Antibody Fv variants against a Gammaproteobacteria zinc-ribbon domain containing protein

Target, a zinc-ribbon domain containing protein from Gammaproteobacteria: MNKVPLNRNEYSQESKRSVGHEFLAAYYEDIKYVCIKCDSEAVFLAQDQKQAYEVRKEYMWIERNLCYICWKQMRAIKAELYRVEREYCENKPKALSNKEFLTQWLGMLDLYPKFGKKANFARIDFVKKHLANNVR

Starting Fv, numbered sequentially along each chain: VH: QITLKESGPTLVKPTQTLTLTCTFSGFSRSDGVHEDSWIRQPPGKALEWLASIFVFNIKSYNPSLKSRLTVTKDTSKNQVVLTMTNMDPVDTATYYCARIDSNSKIYWGQGTLVTVSS VL: DIQMTQSPSSLSTSVGDRVTITCRASQDVYSYFAWYQQKPGKAPKLLIYDAITLHSGVASRFSGSGSGTDFTFTISSLQPEDVATYFCQQHSLDSWTFGQGTKLEIK

Here is the predicted structure of the unmutated complex.
Amino acid sequence: MNKVPLNRNEYSQESKRSVGHEFLAAYYEDIKYVCIKCDSEAVFLAQDQKQAYEVRKEYMWIERNLCYICWKQMRAIKAELYRVEREYCENKPKALSNKEFLTQWLGMLDLYPKFGKKANFARIDFVKKHLANNVR
Amino acid sequence: QITLKESGPTLVKPTQTLTLTCTFSGFSRSDGVHEDSWIRQPPGKALEWLASIFVFNIKSYNPSLKSRLTVTKDTSKNQVVLTMTNMDPVDTATYYCARIDSNSKIYWGQGTLVTVSS
Amino acid sequence: DIQMTQSPSSLSTSVGDRVTITCRASQDVYSYFAWYQQKPGKAPKLLIYDAITLHSGVASRFSGSGSGTDFTFTISSLQPEDVATYFCQQHSLDSWTFGQGTKLEIK
Repeated sequence: MNKVPLNRNEYSQESKRSVGHEFLAAYYEDIKYVCIKCDSEAVFLAQDQKQAYEVRKEYMWIERNLCYICWKQMRAIKAELYRVEREYCENKPKALSNKEFLTQWLGMLDLYPKFGKKANFARIDFVKKHLANNVR
Repeated sequence: QITLKESGPTLVKPTQTLTLTCTFSGFSRSDGVHEDSWIRQPPGKALEWLASIFVFNIKSYNPSLKSRLTVTKDTSKNQVVLTMTNMDPVDTATYYCARIDSNSKIYWGQGTLVTVSS
Repeated sequence: DIQMTQSPSSLSTSVGDRVTITCRASQDVYSYFAWYQQKPGKAPKLLIYDAITLHSGVASRFSGSGSGTDFTFTISSLQPEDVATYFCQQHSLDSWTFGQGTKLEIK
């Protein structure tokens, strides 16, 4: 059994004020959970818990909901959505006439919410409209 | 379970473009989400990461080589393709593909030696 | 850009000895960290992933520890077949970085 010593005095002030903080165990143990995107079983390792709560001062009651790969992908999609938005704003006519650009943009807009993020329905509808115009 | 196989030329002349294909086969829980990467190792030297690609063609590249690299993915063929332009003798190395699944488990191909010489 | 500092660069010791190799990451890589064995002319062999998890089929004398920036690899009792180069790898975020390796030899 993998146990890592817990020092609750290193927790964030928000965590220290939370219900149950005074009754924390003396150690961390691995926590199993299921990824909301891919349904894979994932593990929040005891040593990662210590880093998160004692070093990074993350709030101790926030639940993990994405596995490693889905988390990396979610972050990559978010960054690419920002980049594509900037490219569109820099030259709107060029972006709107580029079928491949719009197809990539729509794919990421549709995928991002599947990682538990809010869908941008207005932008989805906008890109779909301009894709249809490019078929002609 | 999952197997990876690199394919492509073993000899390339300087200035030519190298194209390598990684083909994935076998049954695995990682058939879903994953990160696919290309890595090389010059003879007697350390491993060097080249590029990575995710589902939906999200990509990242080694900054020192980015202008020479393109990675693409064909999900219908279970293939990932690396293109590296303007090859030079210093690019002689064993080239590997690798996959990381959702549990952080890492699978490697056997590698293919690419020699760059006149 | 995440850099990996692996030590020692080479190690010569006796069969049955305990071997320890360390890697330090220049920034927090969580537990997205692995250890490999590589023998001449062979592809890298994964020994440990998630910093501490022994890969299937790997002998129990191998172990890993650490999280964040400081990682340790241990062979509890060196065997003749363990002669190889060992190296670490981080795969956090948007890049992969490999340690330069530790050549392990038997006296």

All structures and binding effects described here were computed, not measured.

The first variant, heavy-chain S104->M / light-chain H91->S, was predicted to be neither a gain nor a loss, so the start remained the baseline. Methionine leaned on target Y68, which S104 had only grazed. S91 kept a hydrogen bond to Y68 but lost histidine's packing and its backbone bonds to target Y68 and K72. The effects may have cancelled.

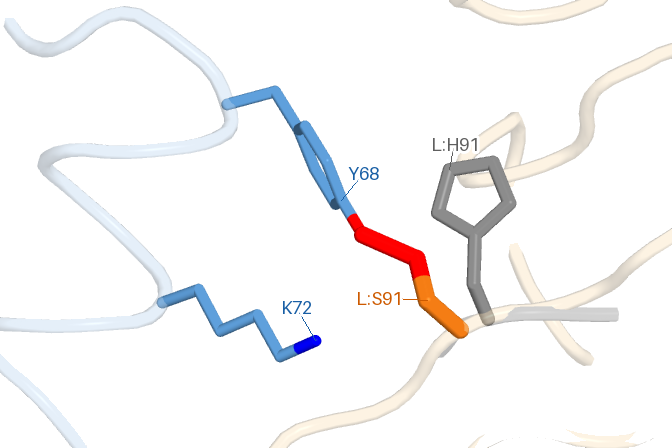
Light-chain H91->S beside target Y68 and K72, with the old side chain gray, the new one orange and target residues blue. Throughout, dashed lines are the polar contacts of just the one model drawn; the description keeps to bonds found in a majority of the models.

With heavy-chain R29->G / light-chain Y30->W installed, the Fv was modelled as an equivalent binder, and the baseline stood. Neither residue at position 29 held a lasting target contact. Tryptophan lay against target R56 as tyrosine had and also reached W71, without evident benefit.

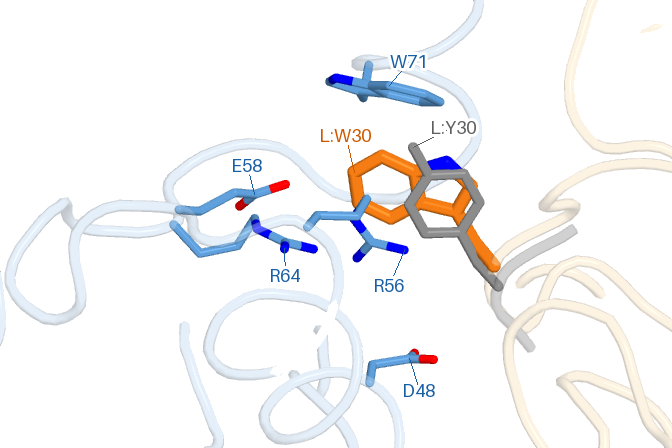
Light-chain Y30->W among target D48, R56, E58 and W71.

With light-chain Y32->R, predicted affinity increased, and this variant became the baseline. Arginine preserved tyrosine's packing against target Y68 and added a salt bridge to target D48. Its long stem and charged tip probably suited a site with both a ring and an acid.

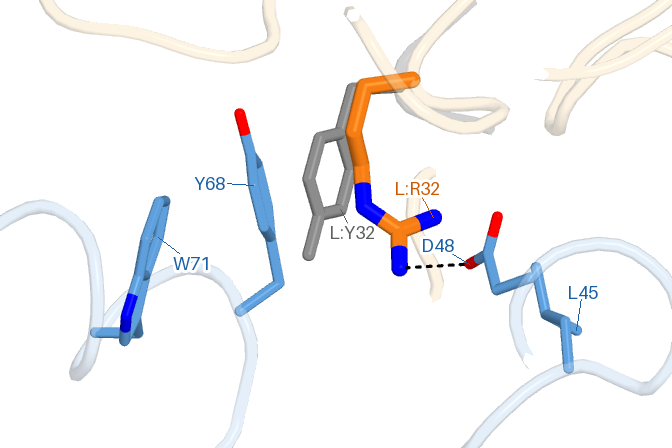
Light-chain Y32->R among target L45, D48, Y68 and W71.

When the Fv took on light-chain Y30->H / H91->E, the result was a predicted loss of binding. H30 still engaged target R56 but lacked tyrosine's contact with D48 and hydrogen bond to E58. E91 traded a backbone bond to target K72 for a salt bridge, which did not rescue the pair.

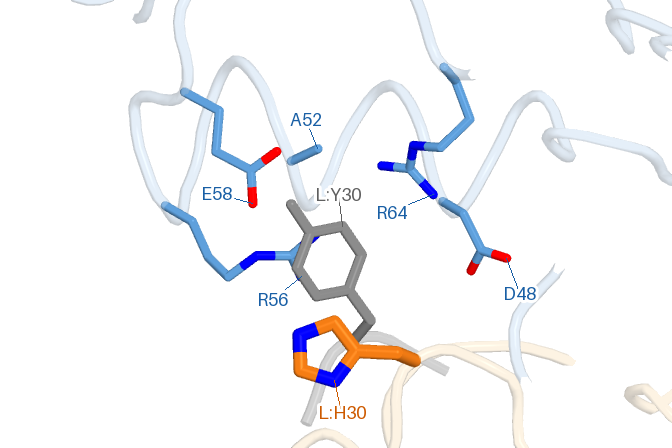
Light-chain Y30->H among target D48, A52, R56 and E58.

Light-chain H91->Q alone was a step backward in computed binding. Glutamine kept the backbone hydrogen bonds to target Y68 and K72, so its own contacts did not explain the decline. Light-chain S31, D50 and I52 lost contacts with target Q47, suggesting a shift in how the chain sat.

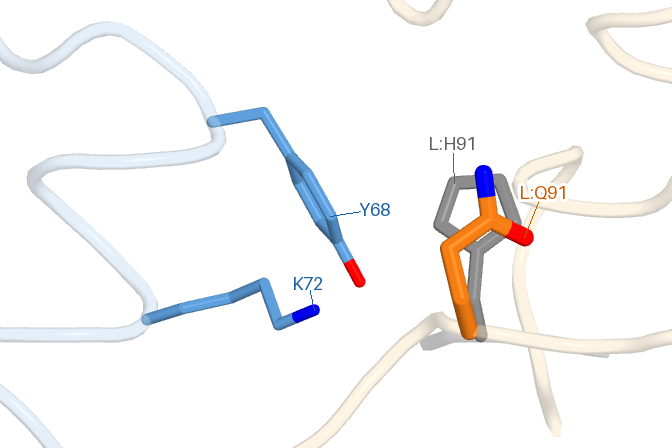
Light-chain H91->Q beside target Y68 and K72.

With heavy-chain E35->Y in place, the Fv was predicted to be a far inferior binder. The CDR-H1 glutamate had formed a salt bridge with target K72, whereas the variant could not be placed reliably on the target. Lost charge pairing was a likely cause, though the ring's bulk may also have mattered.

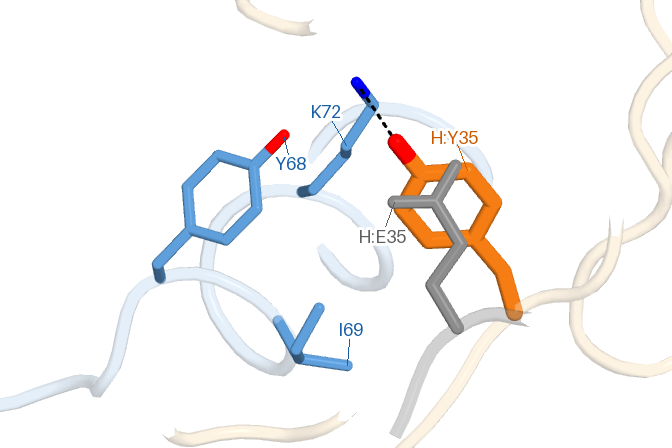
Heavy-chain E35->Y near target Y68, I69 and K72.

After light-chain Y30->M / R32->Y, modelled affinity decreased. Methionine touched target W71 in place of tyrosine's network with D48, R56 and E58. Y32 lay against target Y68 and W71 but gave up the D48 salt bridge. That reversal undid the earlier gain, leaving methionine's own effect uncertain.

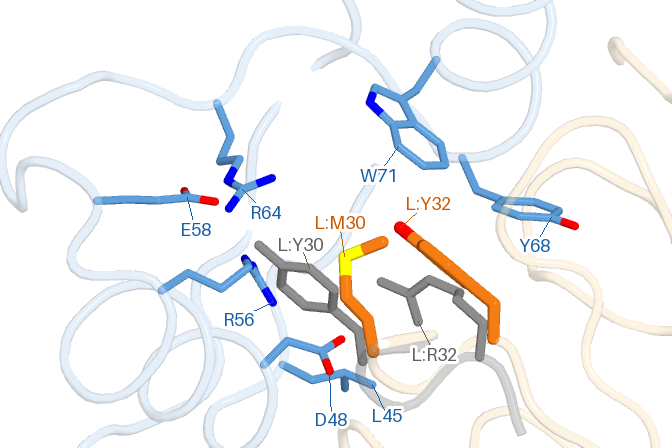
Light-chain Y30->M / R32->Y among target D48, R56, E58, Y68 and W71.

Introducing heavy-chain F56->D / I58->Y into CDR-H2 resulted in a computed loss of binding. Aspartate hydrogen-bonded to target Q73 but lacked phenylalanine's packing against K37 and Q73. Tyrosine added target A76 to isoleucine's contacts with Q73 and I77. Placing a charge where a nonpolar ring had been may have outweighed that addition.

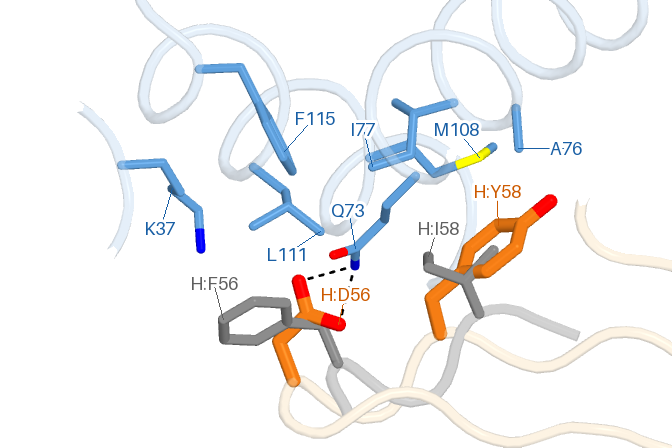
Heavy-chain F56->D / I58->Y among target K37, Q73, A76 and I77.

Heavy-chain F56->M / light-chain S92->Y was an improvement in predicted binding, and both mutations entered the baseline. Position 56 left target K37 and Q73 for a nonpolar patch of G107, M108 and L111, with a backbone bond to Q104. Y92 rested on target Y68, which serine had merely brushed, and heavy-chain R29 reached target C38 and S40. Neither mutation could be credited alone.

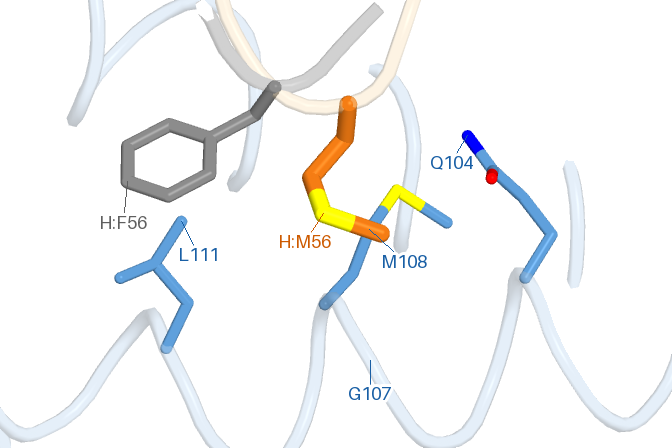
Heavy-chain F56->M near target Q104, G107, M108 and L111, with the old binder laid onto the new pose.

Carrying heavy-chain M56->F / light-chain H91->Q, the Fv was modelled as an inferior binder. Phenylalanine returned from the nonpolar patch to target K37 and Q73, and heavy-chain R29 lost its new contacts. Q91 made backbone bonds to target Y68 and K72 in place of histidine's packing on Y68. Glutamine had already been unfavorable alone, so phenylalanine's share was unclear.

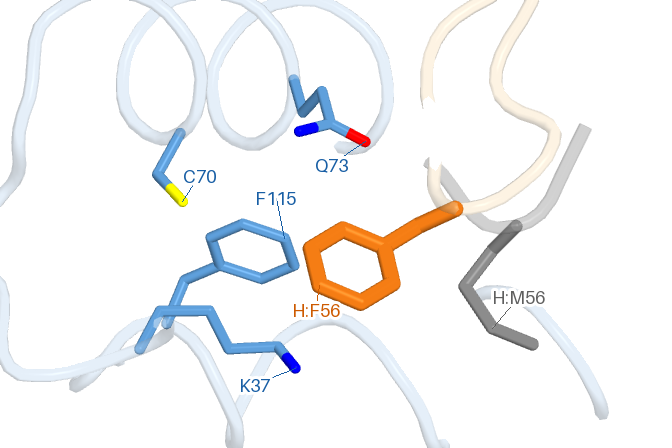
Heavy-chain M56->F near target K37, C70, Q73 and F115, with the old binder laid onto the new pose.

With heavy-chain V33->A / light-chain R32->V, expected affinity fell. V33 had spanned target C38, I69 and C70, while alanine reached only I69. V32 still met target Y68 but could not pair with D48. Either shortening could have contributed.

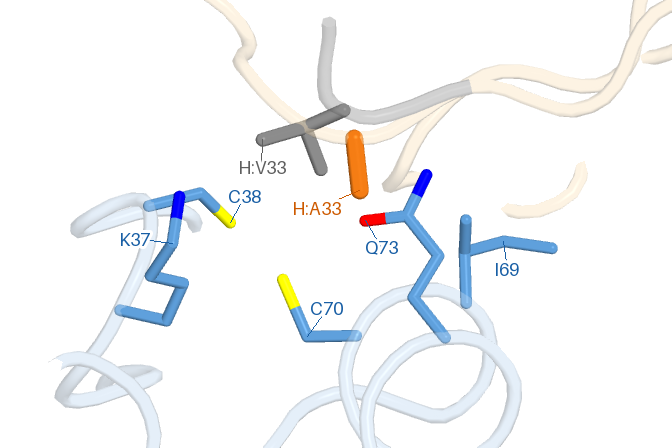
Heavy-chain V33->A among target C38, I69 and C70.

When the Fv took on heavy-chain I100->L / light-chain L93->G, predicted binding improved, and the pair was carried forward. Leucine contacted target I69 as isoleucine had. Glycine gave up L93's packing on target W71 and R75 and its backbone bonds to Y68 and K72, so local contacts did not explain the gain. A more flexible CDR-L3 may have let the Fv resettle: heavy-chain F54 gained target I69 and Q73, and heavy-chain M56 made a backbone bond to Q73.

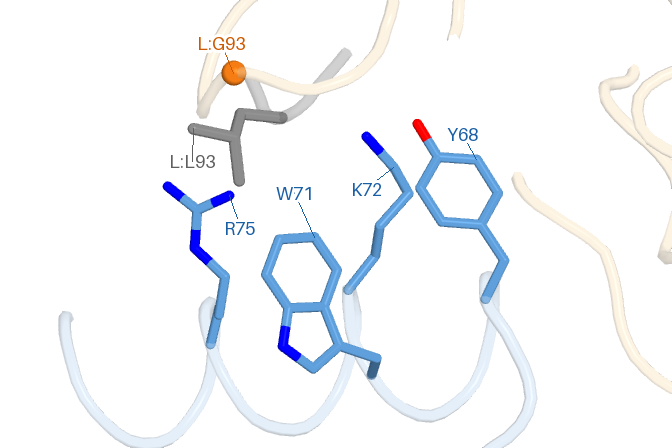
Light-chain L93->G beside target Y68, W71, K72 and R75.

Light-chain D28->E was neither a gain nor a loss in computed binding and was not kept. Glutamate retained the hydrogen bond to target Q51 and the packing against Q51 and R56, but not the R56 salt bridge. That bridge appeared dispensable here, or was offset by light-chain S67 meeting target Q51.

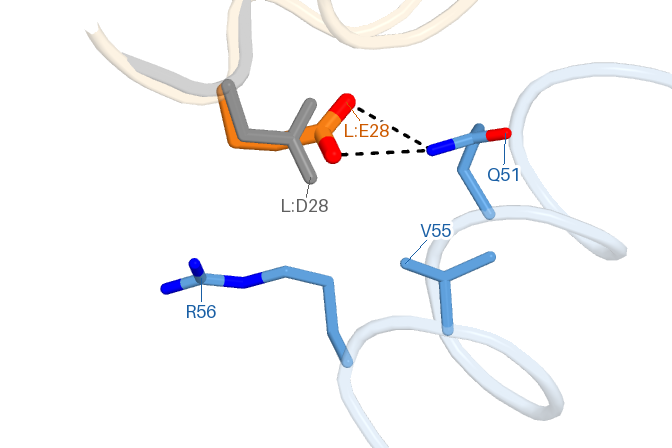
Light-chain D28->E beside target Q51, V55 and R56.

With heavy-chain L100->V / light-chain Y92->V installed, the Fv was predicted to be a much poorer binder. V100 still touched target I69, although heavy-chain F54 no longer did. Y92 had packed against target W71 and made backbone bonds to Y68 and R75, whereas V92 scarcely reached the target. The contacts pointed toward position 92, but the mutations were not tested separately.

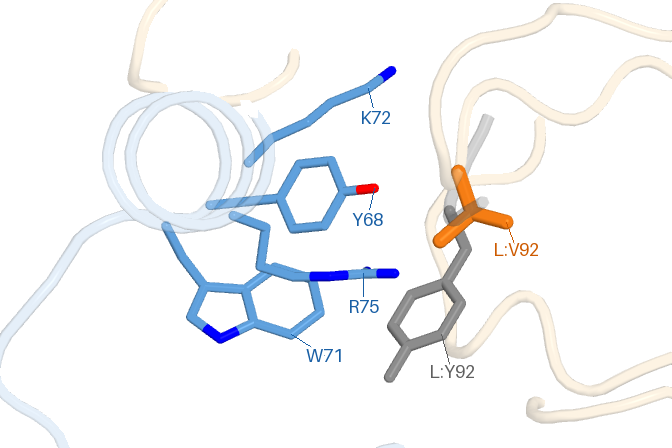
Light-chain Y92->V beside target Y68, W71, K72 and R75.

After heavy-chain V33->N, modelled affinity stayed put, as did the baseline. Asparagine kept target I69 and lost C38 and C70, just as alanine had. This suggested that the cysteine contacts were not essential, and that light-chain R32->V may have driven the decline in the alanine variant.

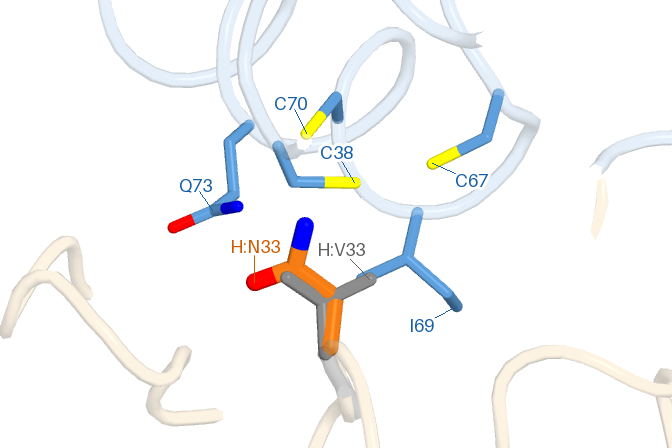
Heavy-chain V33->N among target C38, C67, I69 and C70.

Introducing light-chain R32->Y / Y92->S resulted in a predicted loss of binding. Both residues at position 32 lay against target Y68, and arginine showed no D48 salt bridge in this baseline. Serine only skimmed the helix where Y92 had engaged target Y68, W71 and R75. Losing that tyrosine was the more visible explanation, though either reversal could have mattered.

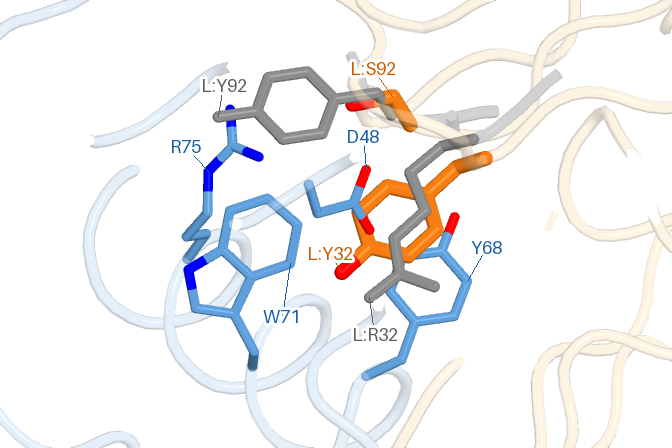
Light-chain R32->Y / Y92->S among target D48, Y68, W71 and R75.

The best design overall combined heavy-chain F56->M / I100->L with light-chain Y32->R / S92->Y / L93->G. It was predicted to bind far better than the start, with a confidently modelled interface.

Its sequence: VH: QITLKESGPTLVKPTQTLTLTCTFSGFSRSDGVHEDSWIRQPPGKALEWLASIFVMNIKSYNPSLKSRLTVTKDTSKNQVVLTMTNMDPVDTATYYCARLDSNSKIYWGQGTLVTVSS VL: DIQMTQSPSSLSTSVGDRVTITCRASQDVYSRFAWYQQKPGKAPKLLIYDAITLHSGVASRFSGSGSGTDFTFTISSLQPEDVATYFCQQHYGDSWTFGQGTKLEIK

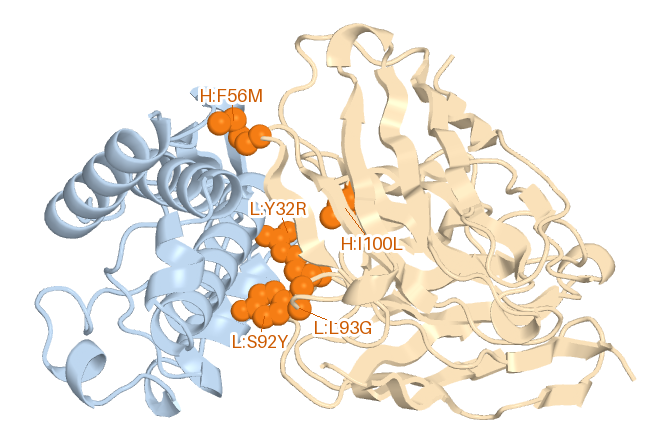
The final complex, with the target pale blue, the binder pale orange and side chains that differ from the start as orange spheres.

The predictions favored a binder that gripped the target helix from Y68 to I77 with both chains. On the heavy chain, the clearest preference was for acidic E35 opposite target K72. Around it lay nonpolar side chains: L100 and F54 on target I69, and M56 and I58 by Q73. The contacts of M56 shifted between models, so its exact partners were uncertain.

On the light chain, the predictions favored histidine at 91 and arginine at 32 against target Y68. Arginine was the only gain isolated by a single mutation, although its bridge to target D48 came and went. Tyrosine at 92 by target W71 and glycine at 93 were favored only as parts of pairs, as were heavy-chain M56 and L100. A large aromatic at light-chain 30 appeared to suit target R56.

Heavy-chain 33 tolerated asparagine, and light-chain 28 tolerated glutamate. The predictions argued most directly against tyrosine at heavy-chain 35 and glutamine at light-chain 91. With less certainty, because they came in pairs, they also disfavored aspartate at heavy-chain 56, histidine at light-chain 30, and small side chains at light-chain 32 and 92.